A tryptophan on one strand of a bacterial DUF1428 family protein lies among methionines and charged helix residues, at the site that a nanobody (VHH) is designed to engage. Every structure and every effect on binding described here is computed by a predictive model, not measured.

Target sequence: MSQYFDAFVIPVPRANLETYKRISKEWGNAHLRHGALYFSDSISDDAKSGKITSFPQAVQLKDDEVIALGWVVYRNKEDRDRISKAVMEDPQLKESMDPSKMPFDGKRMFWGGFESIIGLAGGR

Starting nanobody: EVQLQASGGGLVQAGGSLRLSCAASRSISLFFTSGWYRQAPGKQRELVASISRDDSTDYPDSVKGRFAISRDNAENTVYLQMNSLKPEDTAVYYCNTKFFSSVEFWGQGTQVTVSS

Predicted structure:
Amino acid sequence: MSQYFDAFVIPVPRANLETYKRISKEWGNAHLRHGALYFSDSISDDAKSGKITSFPQAVQLKDDEVIALGWVVYRNKEDRDRISKAVMEDPQLKESMDPSKMPFDGKRMFWGGFESIIGLAGGR
Amino acid sequence: EVQLQASGGGLVQAGGSLRLSCAASRSISLFFTSGWYRQAPGKQRELVASISRDDSTDYPDSVKGRFAISRDNAENTVYLQMNSLKPEDTAVYYCNTKFFSSVEFWGQGTQVTVSS
């Protein structure tokens, strides 16, 4: 049974990073409470613009922004659908999902679900 | 809990207008595509308007130019403006909102009846 995951790509103003981290942690914890296997969020360090396409172009990144890349891993698609719905209904996230309080431009973010086709782990 | 409440239905003469409202119990506009569907007796439920999180809209040819979907993020409400109504628009109208194509929330239906 293939694992399933969602990825989020978000243009975040540098001035809003502390607020973003708090909201991301609340979002990640909600997914874990409802049964997701893993959550991680990272900000861009080495993501340069390209001639044809790039991470900055994908979100129309502004000079004062960084790119956040978020990951949620689920056991399978059925769990992702169930868990995603439960997260959207989670009362602990009421204010964290308010668009007027989001520390980024939600219209330039994008996200989607991915079915794992190869899963390899390094190390011992 | 995400709860949707559809309202604004009623009886209207052909050529008239109605505005349907779909109020959500919490803020949902950033991550969701919202839509209006209708179902006439003996027919399958059909989409009549959708609005994506980037505010792009889509309509089937049967209502294009007559129906307009919009939303008010501050009020957590999605609207359907229905103009130039015809008897064939008679149906129960349902609103929904979707996070992914497979994660959906539905409102109760509101009856729209268009008399000739």
């Amino acid at each position: 049974m293939s694992q399933y995951f969602d990825a989020f790509v978000i243009p975040v103003p540098r001035a809003n990073l502390e607020t973003y981290k708090r909201i991301s942690k609340e979002w990640g914890n909600a997914h874990l409470r409802h049964g997701a296997l893993y959550f991680s969020d990272s900000i861009s360090d080495d993501a340069k613009s390209g001639k044809i396409t790039s991470f900055p172009q994908a979100v129309q990144l502004k000079d004062d922004e960084v790119i956040a890349l978020g990951w949620v891993v689920y056991r399978n698609k059925e769990d992702r659908d169930r868990i995603s719905k439960a997260v959207m209904e989670d009362p602990q996230l009421k204010e964290s999902m308010d668009p007027s309080k989001m520390p980024f431009d939600g219209k330039r973010m994008f996200w989607g679900g991915f079915e794992s086709i190869i899963g390899l782990a390094g190390g011992r | 809990e995400v709860q949707l409440q559809a309202s604004g239905g009623g009886l209207v003469q052909a050529g008239g207008s109605l505005r349907l409202s779909c109020a959500a119990s919490r803020s949902i506009s950033l991550f969701f595509t919202s839509g209006w569907y209708r179902q006439a007796p003996g027919k399958q439920r059909e989409l009549v308007a959708s609005i994506s999180r980037d505010d792009s809209t889509d309509y089937p040819d049967s209502v294009k130019g007559r129906f307009a979907i919009s939303r008010d993020n501050a009020e957590n409400t999605v609207y359907l403006q229905m103009n130039s109504l015809k008897p064939e628009d008679t149906a129960v109208y349902y609103c929904n909102t979707k996070f992914f194509s497979s994660v959906e929330f539905w409102g109760q239906g509101t009856q729209v009846t268009v008399s000739s």

Numbering is sequential along each chain rather than by an antibody scheme. All edits are in the binder, and each trial is compared with the working design, the best so far.

## Trial 1: F105A

Phe105, in CDR3, lies against Lys85 and Glu89 of a target helix. Trimming it to alanine is disfavored by the calculation, and the starting design stays. The model can no longer place the binder reliably, which suggests that this helix needs more cover than a methyl group provides.

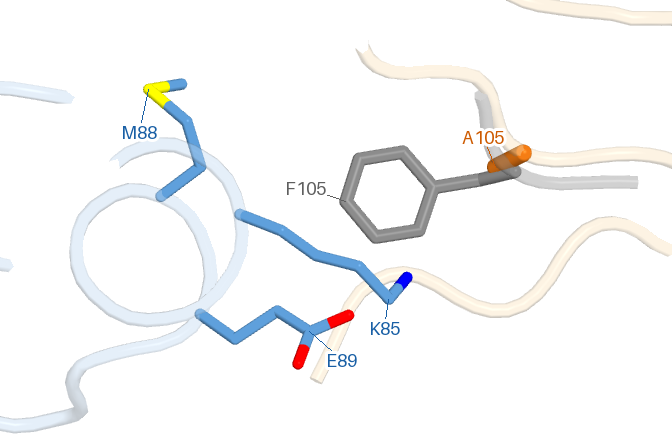
F105A beside target Lys85, Met88 and Glu89, with the old side chain gray, the new one orange and target residues blue. Here and below, any dashes link polar atoms that lie close in one sampled model; a bond that most other predictions lack is treated as absent in the text.

## Trial 2: R53H

Arg53, in CDR2, hydrogen-bonds to the target backbone at Gly106 and Met109 and rests on Trp111. The modelled interaction gets stronger with histidine, and R53H enters the working design. His53 keeps the Met109 bond and Trp111 contact, while binder Asp54 now meets target Lys107. A compact ring may hold these contacts with less loss of flexibility than arginine.

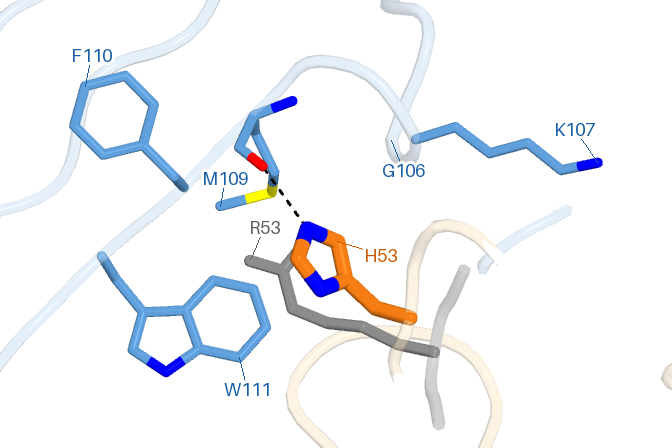
R53H with target Gly106, Met109 and Trp111.

## Trial 3: F99Y and F105W

In CDR3, Phe99 touches target Trp27, Ser84, Met88 and Met97, while Phe105 now touches Met88. The pair of edits brings a predicted gain, and both are carried forward. Tyr99 exchanges Met97 for Phe8. Trp105 spans Lys85 and Met88 and hydrogen-bonds to Glu89. An indole offers both a broad face and an NH donor, plausibly suiting this partly charged helix, although the edits' contributions are not separated here.

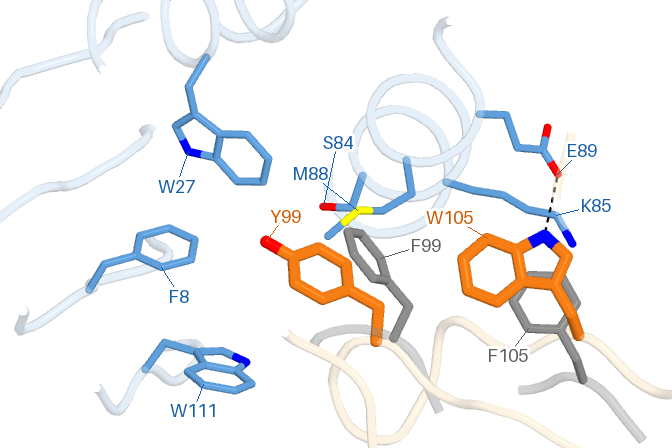
F99Y and F105W among target Phe8, Trp27, Lys85, Met88 and Glu89.

## Trial 4: D54Y and F100M

Asp54 of CDR2 contacts target Lys107, and Phe100 of CDR3 contacts Asp6, Arg80, Trp111 and Gly112. By the model, the variant is far less likely to bind, so it is dropped. Tyr54 bonds to the Met109 backbone, and Met100 lies on Asp6, Phe8 and Trp111. Binder Phe31 loses target Met88 and Met97, so disturbed packing nearby may outweigh the new bond.

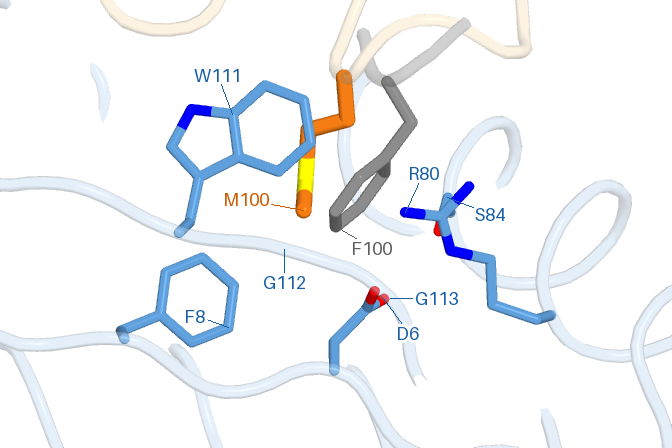
F100M near target Asp6, Phe8, Arg80 and Trp111.

## Trial 5: F31M and Y99G

Phe31, in CDR1, occupies a hydrophobic patch of target Phe8, Trp27, Met88, Met97, Met109 and Trp111. Tyr99 shares part of that patch and also touches Ser84. The predicted effect is about neutral, and neither edit is kept. Met31 retains all but Met88, which Gly99 only grazes. Binder Phe100 picks up Phe8, Trp27 and Ser84, perhaps compensating for the missing tyrosine.

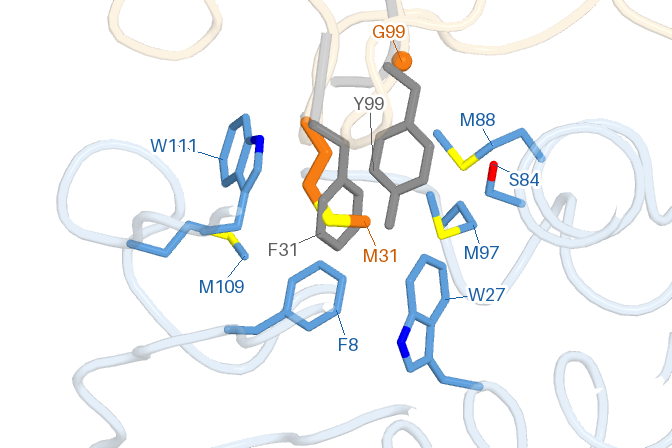
F31M and Y99G with target Phe8, Trp27, Met88 and Trp111.

## Trial 6: F31W and F100A

Phe31 sits in the same hydrophobic patch, and Phe100 meets target Asp6, Arg80, Trp111 and Gly112. This combination is favored by the calculation and becomes the working design. Trp31 holds the patch except for Met97, which binder Phe32 takes up, while Ala100 merely brushes Arg80. Binder Arg26 gains backbone bonds to target Asp90 and Leu93. A larger ring at 31 with less bulk at 100 may seat CDR1 better, but neither edit can be credited alone.

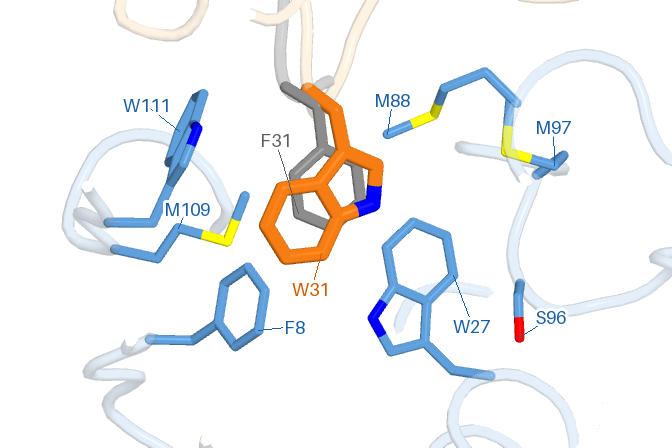
F31W among target Phe8, Trp27, Met88, Met109 and Trp111.

## Trial 7: D54S and E104Y

Asp54 rests on target Lys107, and Glu104 of CDR3 hydrogen-bonds through its backbone to Lys85. The modelled interaction is essentially unchanged, as is the working design. Ser54 and Tyr104 reproduce those contacts, suggesting that neither depends on an acidic side chain.

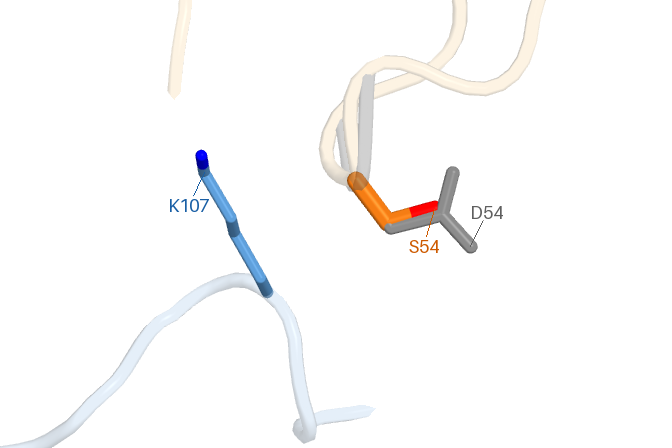
D54S beside target Lys107.

## Trial 8: D55N and Y99D

Asp55, in CDR2, forms a salt bridge with target Lys107, while Tyr99 lies on Ser84, Met88 and Trp111. A large predicted loss follows, and the edits are discarded. No dependable binding geometry emerges. Removing the bridging charge could be responsible, as could placing a carboxylate against a largely nonpolar surface.

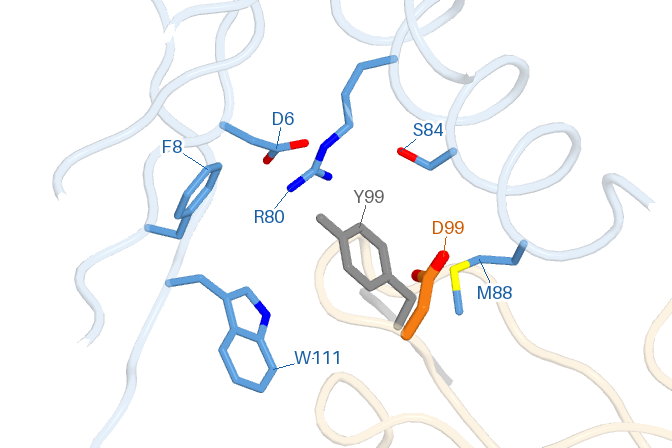
Y99D near target Ser84, Met88 and Trp111.

## Trial 9: S29T

Ser29 of CDR1 only skims target Pro99. The calculation shows no real preference, so serine stays. Threonine makes the same marginal contact, its extra methyl apparently finding little to do at the interface's edge.

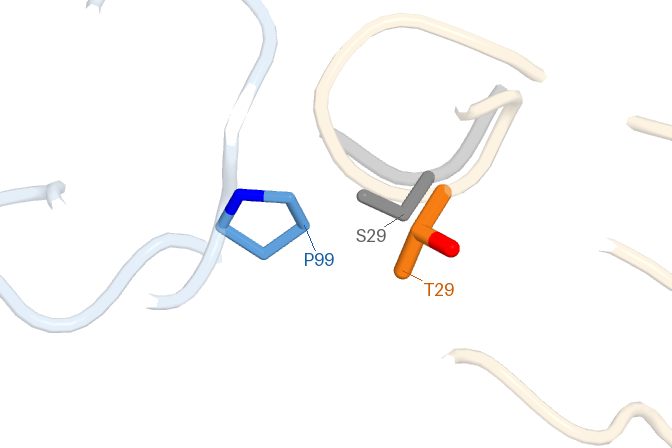
S29T beside target Pro99.

## Trial 10: R26F and W105Q

Arg26, in CDR1, bonds to the target backbone at Met88, Asp90 and Leu93 and lies against Met97. Trp105 covers Lys85, Met88 and Glu89, hydrogen-bonding to the last. The predicted effect is negative, and the pair is set aside. The binder shifts, with Phe26 lying along the target from Glu89 to Lys94. Gln105 keeps Glu89 but leaves Lys85 and Met88. The new packing seems not to repay the lost backbone bonds and helix coverage.

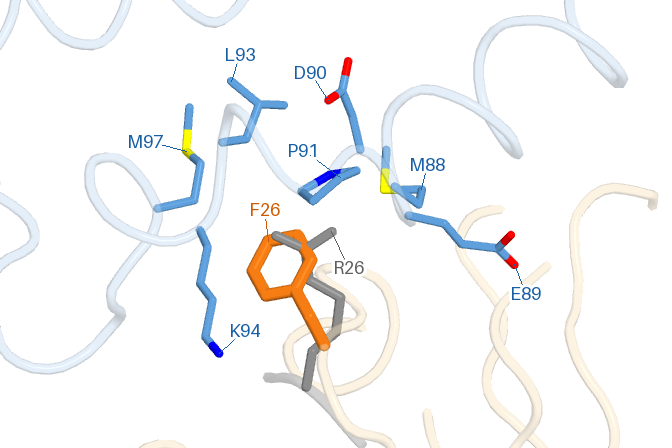
R26F with target Met88, Asp90, Leu93 and Lys94.

## Trial 11: R26K and W105Q

These edits again replace Arg26, bonded to the target backbone, and Trp105, on the target helix. The modelled interaction gets much weaker, and neither is adopted. Lys26 scarcely reaches Met88, Glu89 and Pro91, while Gln105 retains only the Glu89 bond. Since lysine fares worse than phenylalanine alongside the same glutamine, positive charge alone appears insufficient at 26. Arginine's branched array of donors may be what counts.

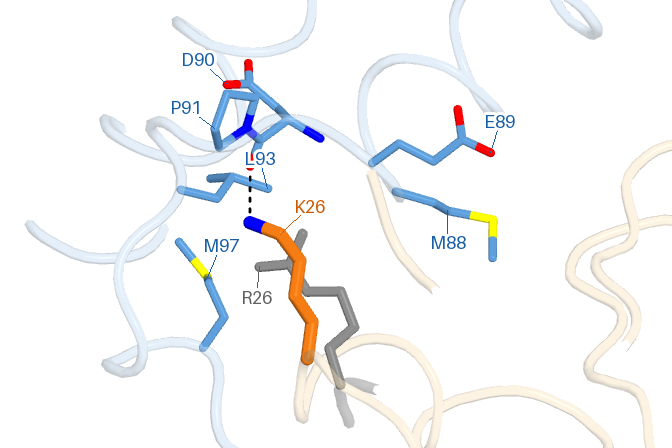
R26K near target Met88, Glu89 and Pro91.

## Trial 12: D55S and W105Y

Asp55 pairs with target Lys107, and Trp105 spans Lys85, Met88 and Glu89. The calculation strongly disfavors the variant, leaving the working design in place. Ser55 hardly contacts Lys107, and Tyr105 bonds to Glu89 without the indole's packing. Losing the salt bridge and the helix cover together probably explains the drop.

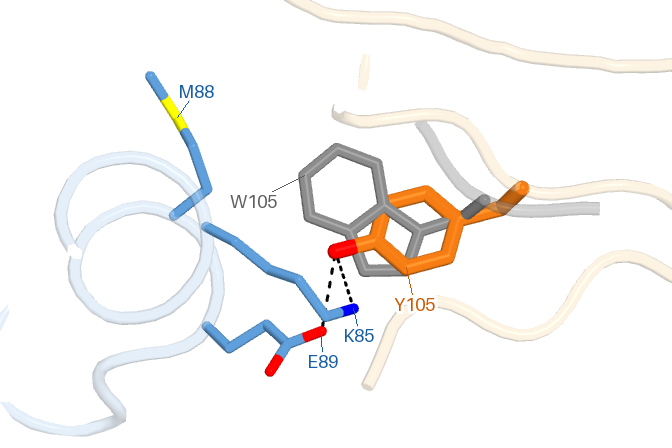
W105Y beside target Lys85, Met88 and Glu89.

## Trial 13: R26L and Y99K

Arg26 grips the target backbone at Met88, Asp90 and Leu93, while Tyr99 touches Ser84, Met88 and Trp111. The result is less likely to bind, by the model, and is not retained. Leu26 simply rests on Met88. Lys99 touches Met88, forms a salt bridge with Asp6 and makes a backbone hydrogen bond with Trp111. These additions apparently fail to offset the contacts given up.

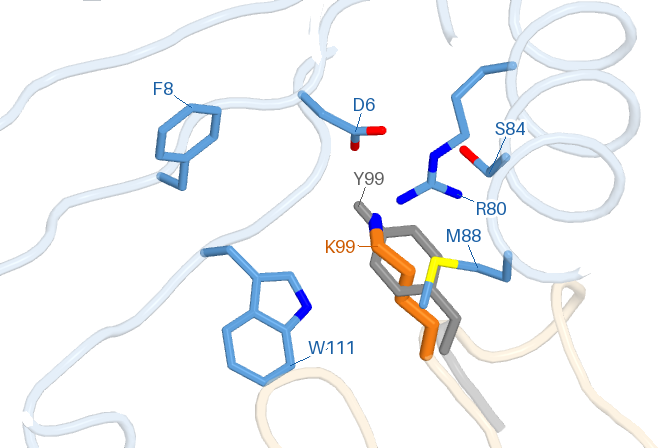
Y99K with target Asp6, Met88 and Trp111.

## Trial 14: W31Y

Trp31 contacts target Phe8, Trp27, Met88, Met109 and Trp111. Tyrosine gives no clear predicted gain or loss, and tryptophan remains. Tyr31 trades Phe8 and Met88 for Ser96 and Met97, hydrogen-bonding to the Ser96 backbone. The patch seems to accept more than one arrangement of a large side chain.

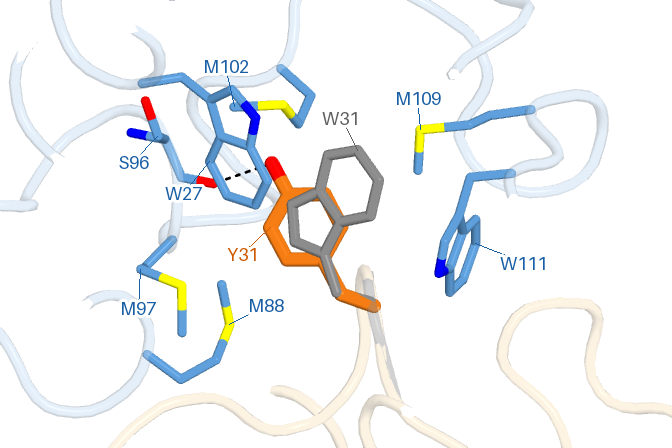
W31Y among target Trp27, Ser96, Met97 and Trp111.

## Trial 15: W31D and F32T

Trp31 fills the target's hydrophobic patch, and its CDR1 neighbor Phe32 covers Met88 and Met97. The predicted effect is strongly negative, and both edits are rejected. Asp31 contacts only Trp111, with hydrogen bonds, while Thr32 makes no persistent contact. Small polar side chains probably leave too much of this surface uncovered.

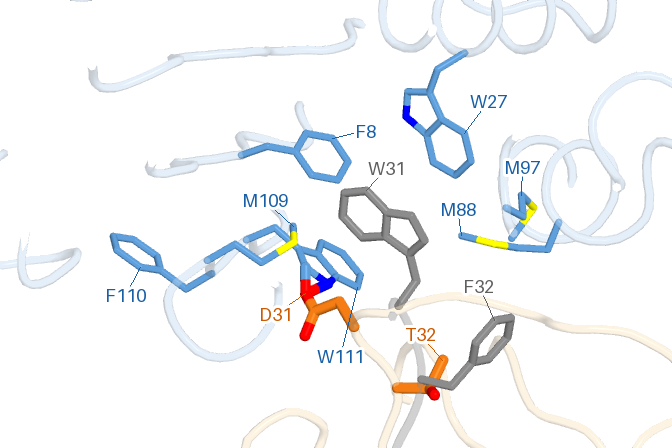
W31D and F32T near target Met88, Met97 and Trp111.

## Trial 16: S29T and W105F

Ser29 grazes target Pro99, and Trp105 lies along the helix, bonded to Glu89. The modelled interaction weakens, so the working design stands. Thr29 still barely meets Pro99. Phe105 keeps the packing but cannot bond to Glu89, and binder Glu104 loses its bond to Lys85. Because S29T alone is neutral, the loss probably comes from removing the indole.

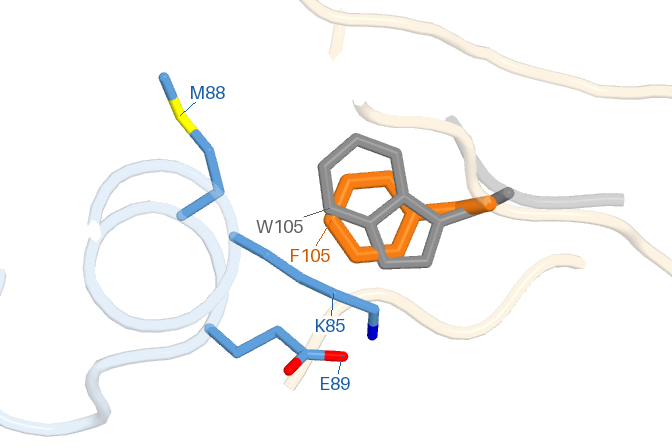
W105F against target Lys85, Met88 and Glu89.

## Trial 17: W31V and Y99L

Trp31 and Tyr99 both touch target Met88 and Trp111, with Trp31 also reaching Phe8, Trp27 and Met109, and Tyr99 reaching Ser84. The predicted loss is large, and the edits are not kept. Val31 holds only Met88 and Trp111, and Leu99 only Ser84 and Met88. Both remain hydrophobic, so insufficient reach is a likely cause.

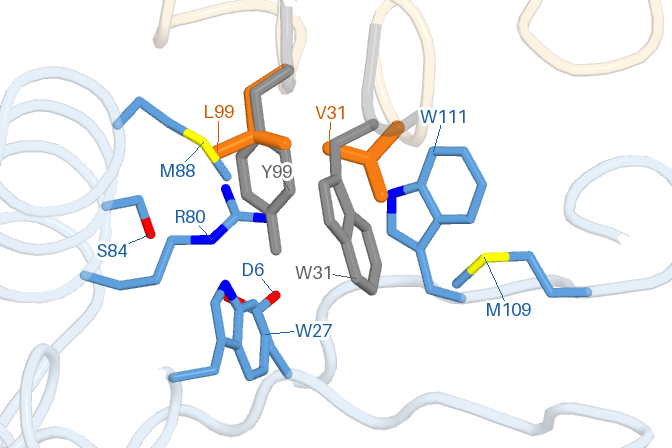
W31V and Y99L with target Trp27, Met88, Met109 and Trp111.

## The final design and the target's preferences

The best design comes from trial 6 and carries F31W, R53H, F99Y, F100A and F105W. It has a confidently modelled interface and is far more likely to bind, by the model, than the starting nanobody.

Final sequence: EVQLQASGGGLVQAGGSLRLSCAASRSISLWFTSGWYRQAPGKQRELVASISHDDSTDYPDSVKGRFAISRDNAENTVYLQMNSLKPEDTAVYYCNTKYASSVEWWGQGTQVTVSS

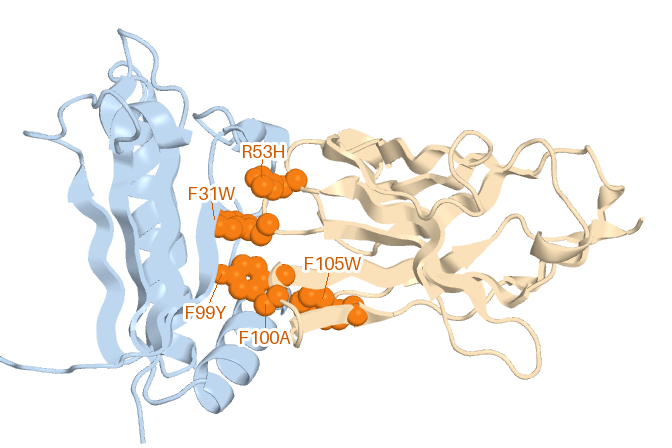
The final complex, with the target pale blue, the binder pale orange and side chains that differ from the start as orange spheres.

The predictions favor a large side chain at binder position 31, tryptophan or tyrosine, over the target's hydrophobic patch, with Phe32 covering Met88 and Met97. At 105 they favor tryptophan, which both covers the Lys85 to Glu89 stretch and donates a hydrogen bond. Around this core, they favor His53 at target Met109 and Trp111, Asp55 paired with Lys107, and Arg26 bonded to the backbone near Asp90, although 26 and 55 are tested only alongside other edits.

Tyr99 is retained, but glycine is tolerated there in a design carrying Met31 and Phe100. Binder positions 29, 54, 100 and 104 accept threonine, serine, alanine and tyrosine, respectively, in the combinations tried. The calculations argue against small or charged residues at 31, neutralizing Asp55, replacing Arg26 or Trp105, and giving up broad hydrophobic packing for an isolated polar contact.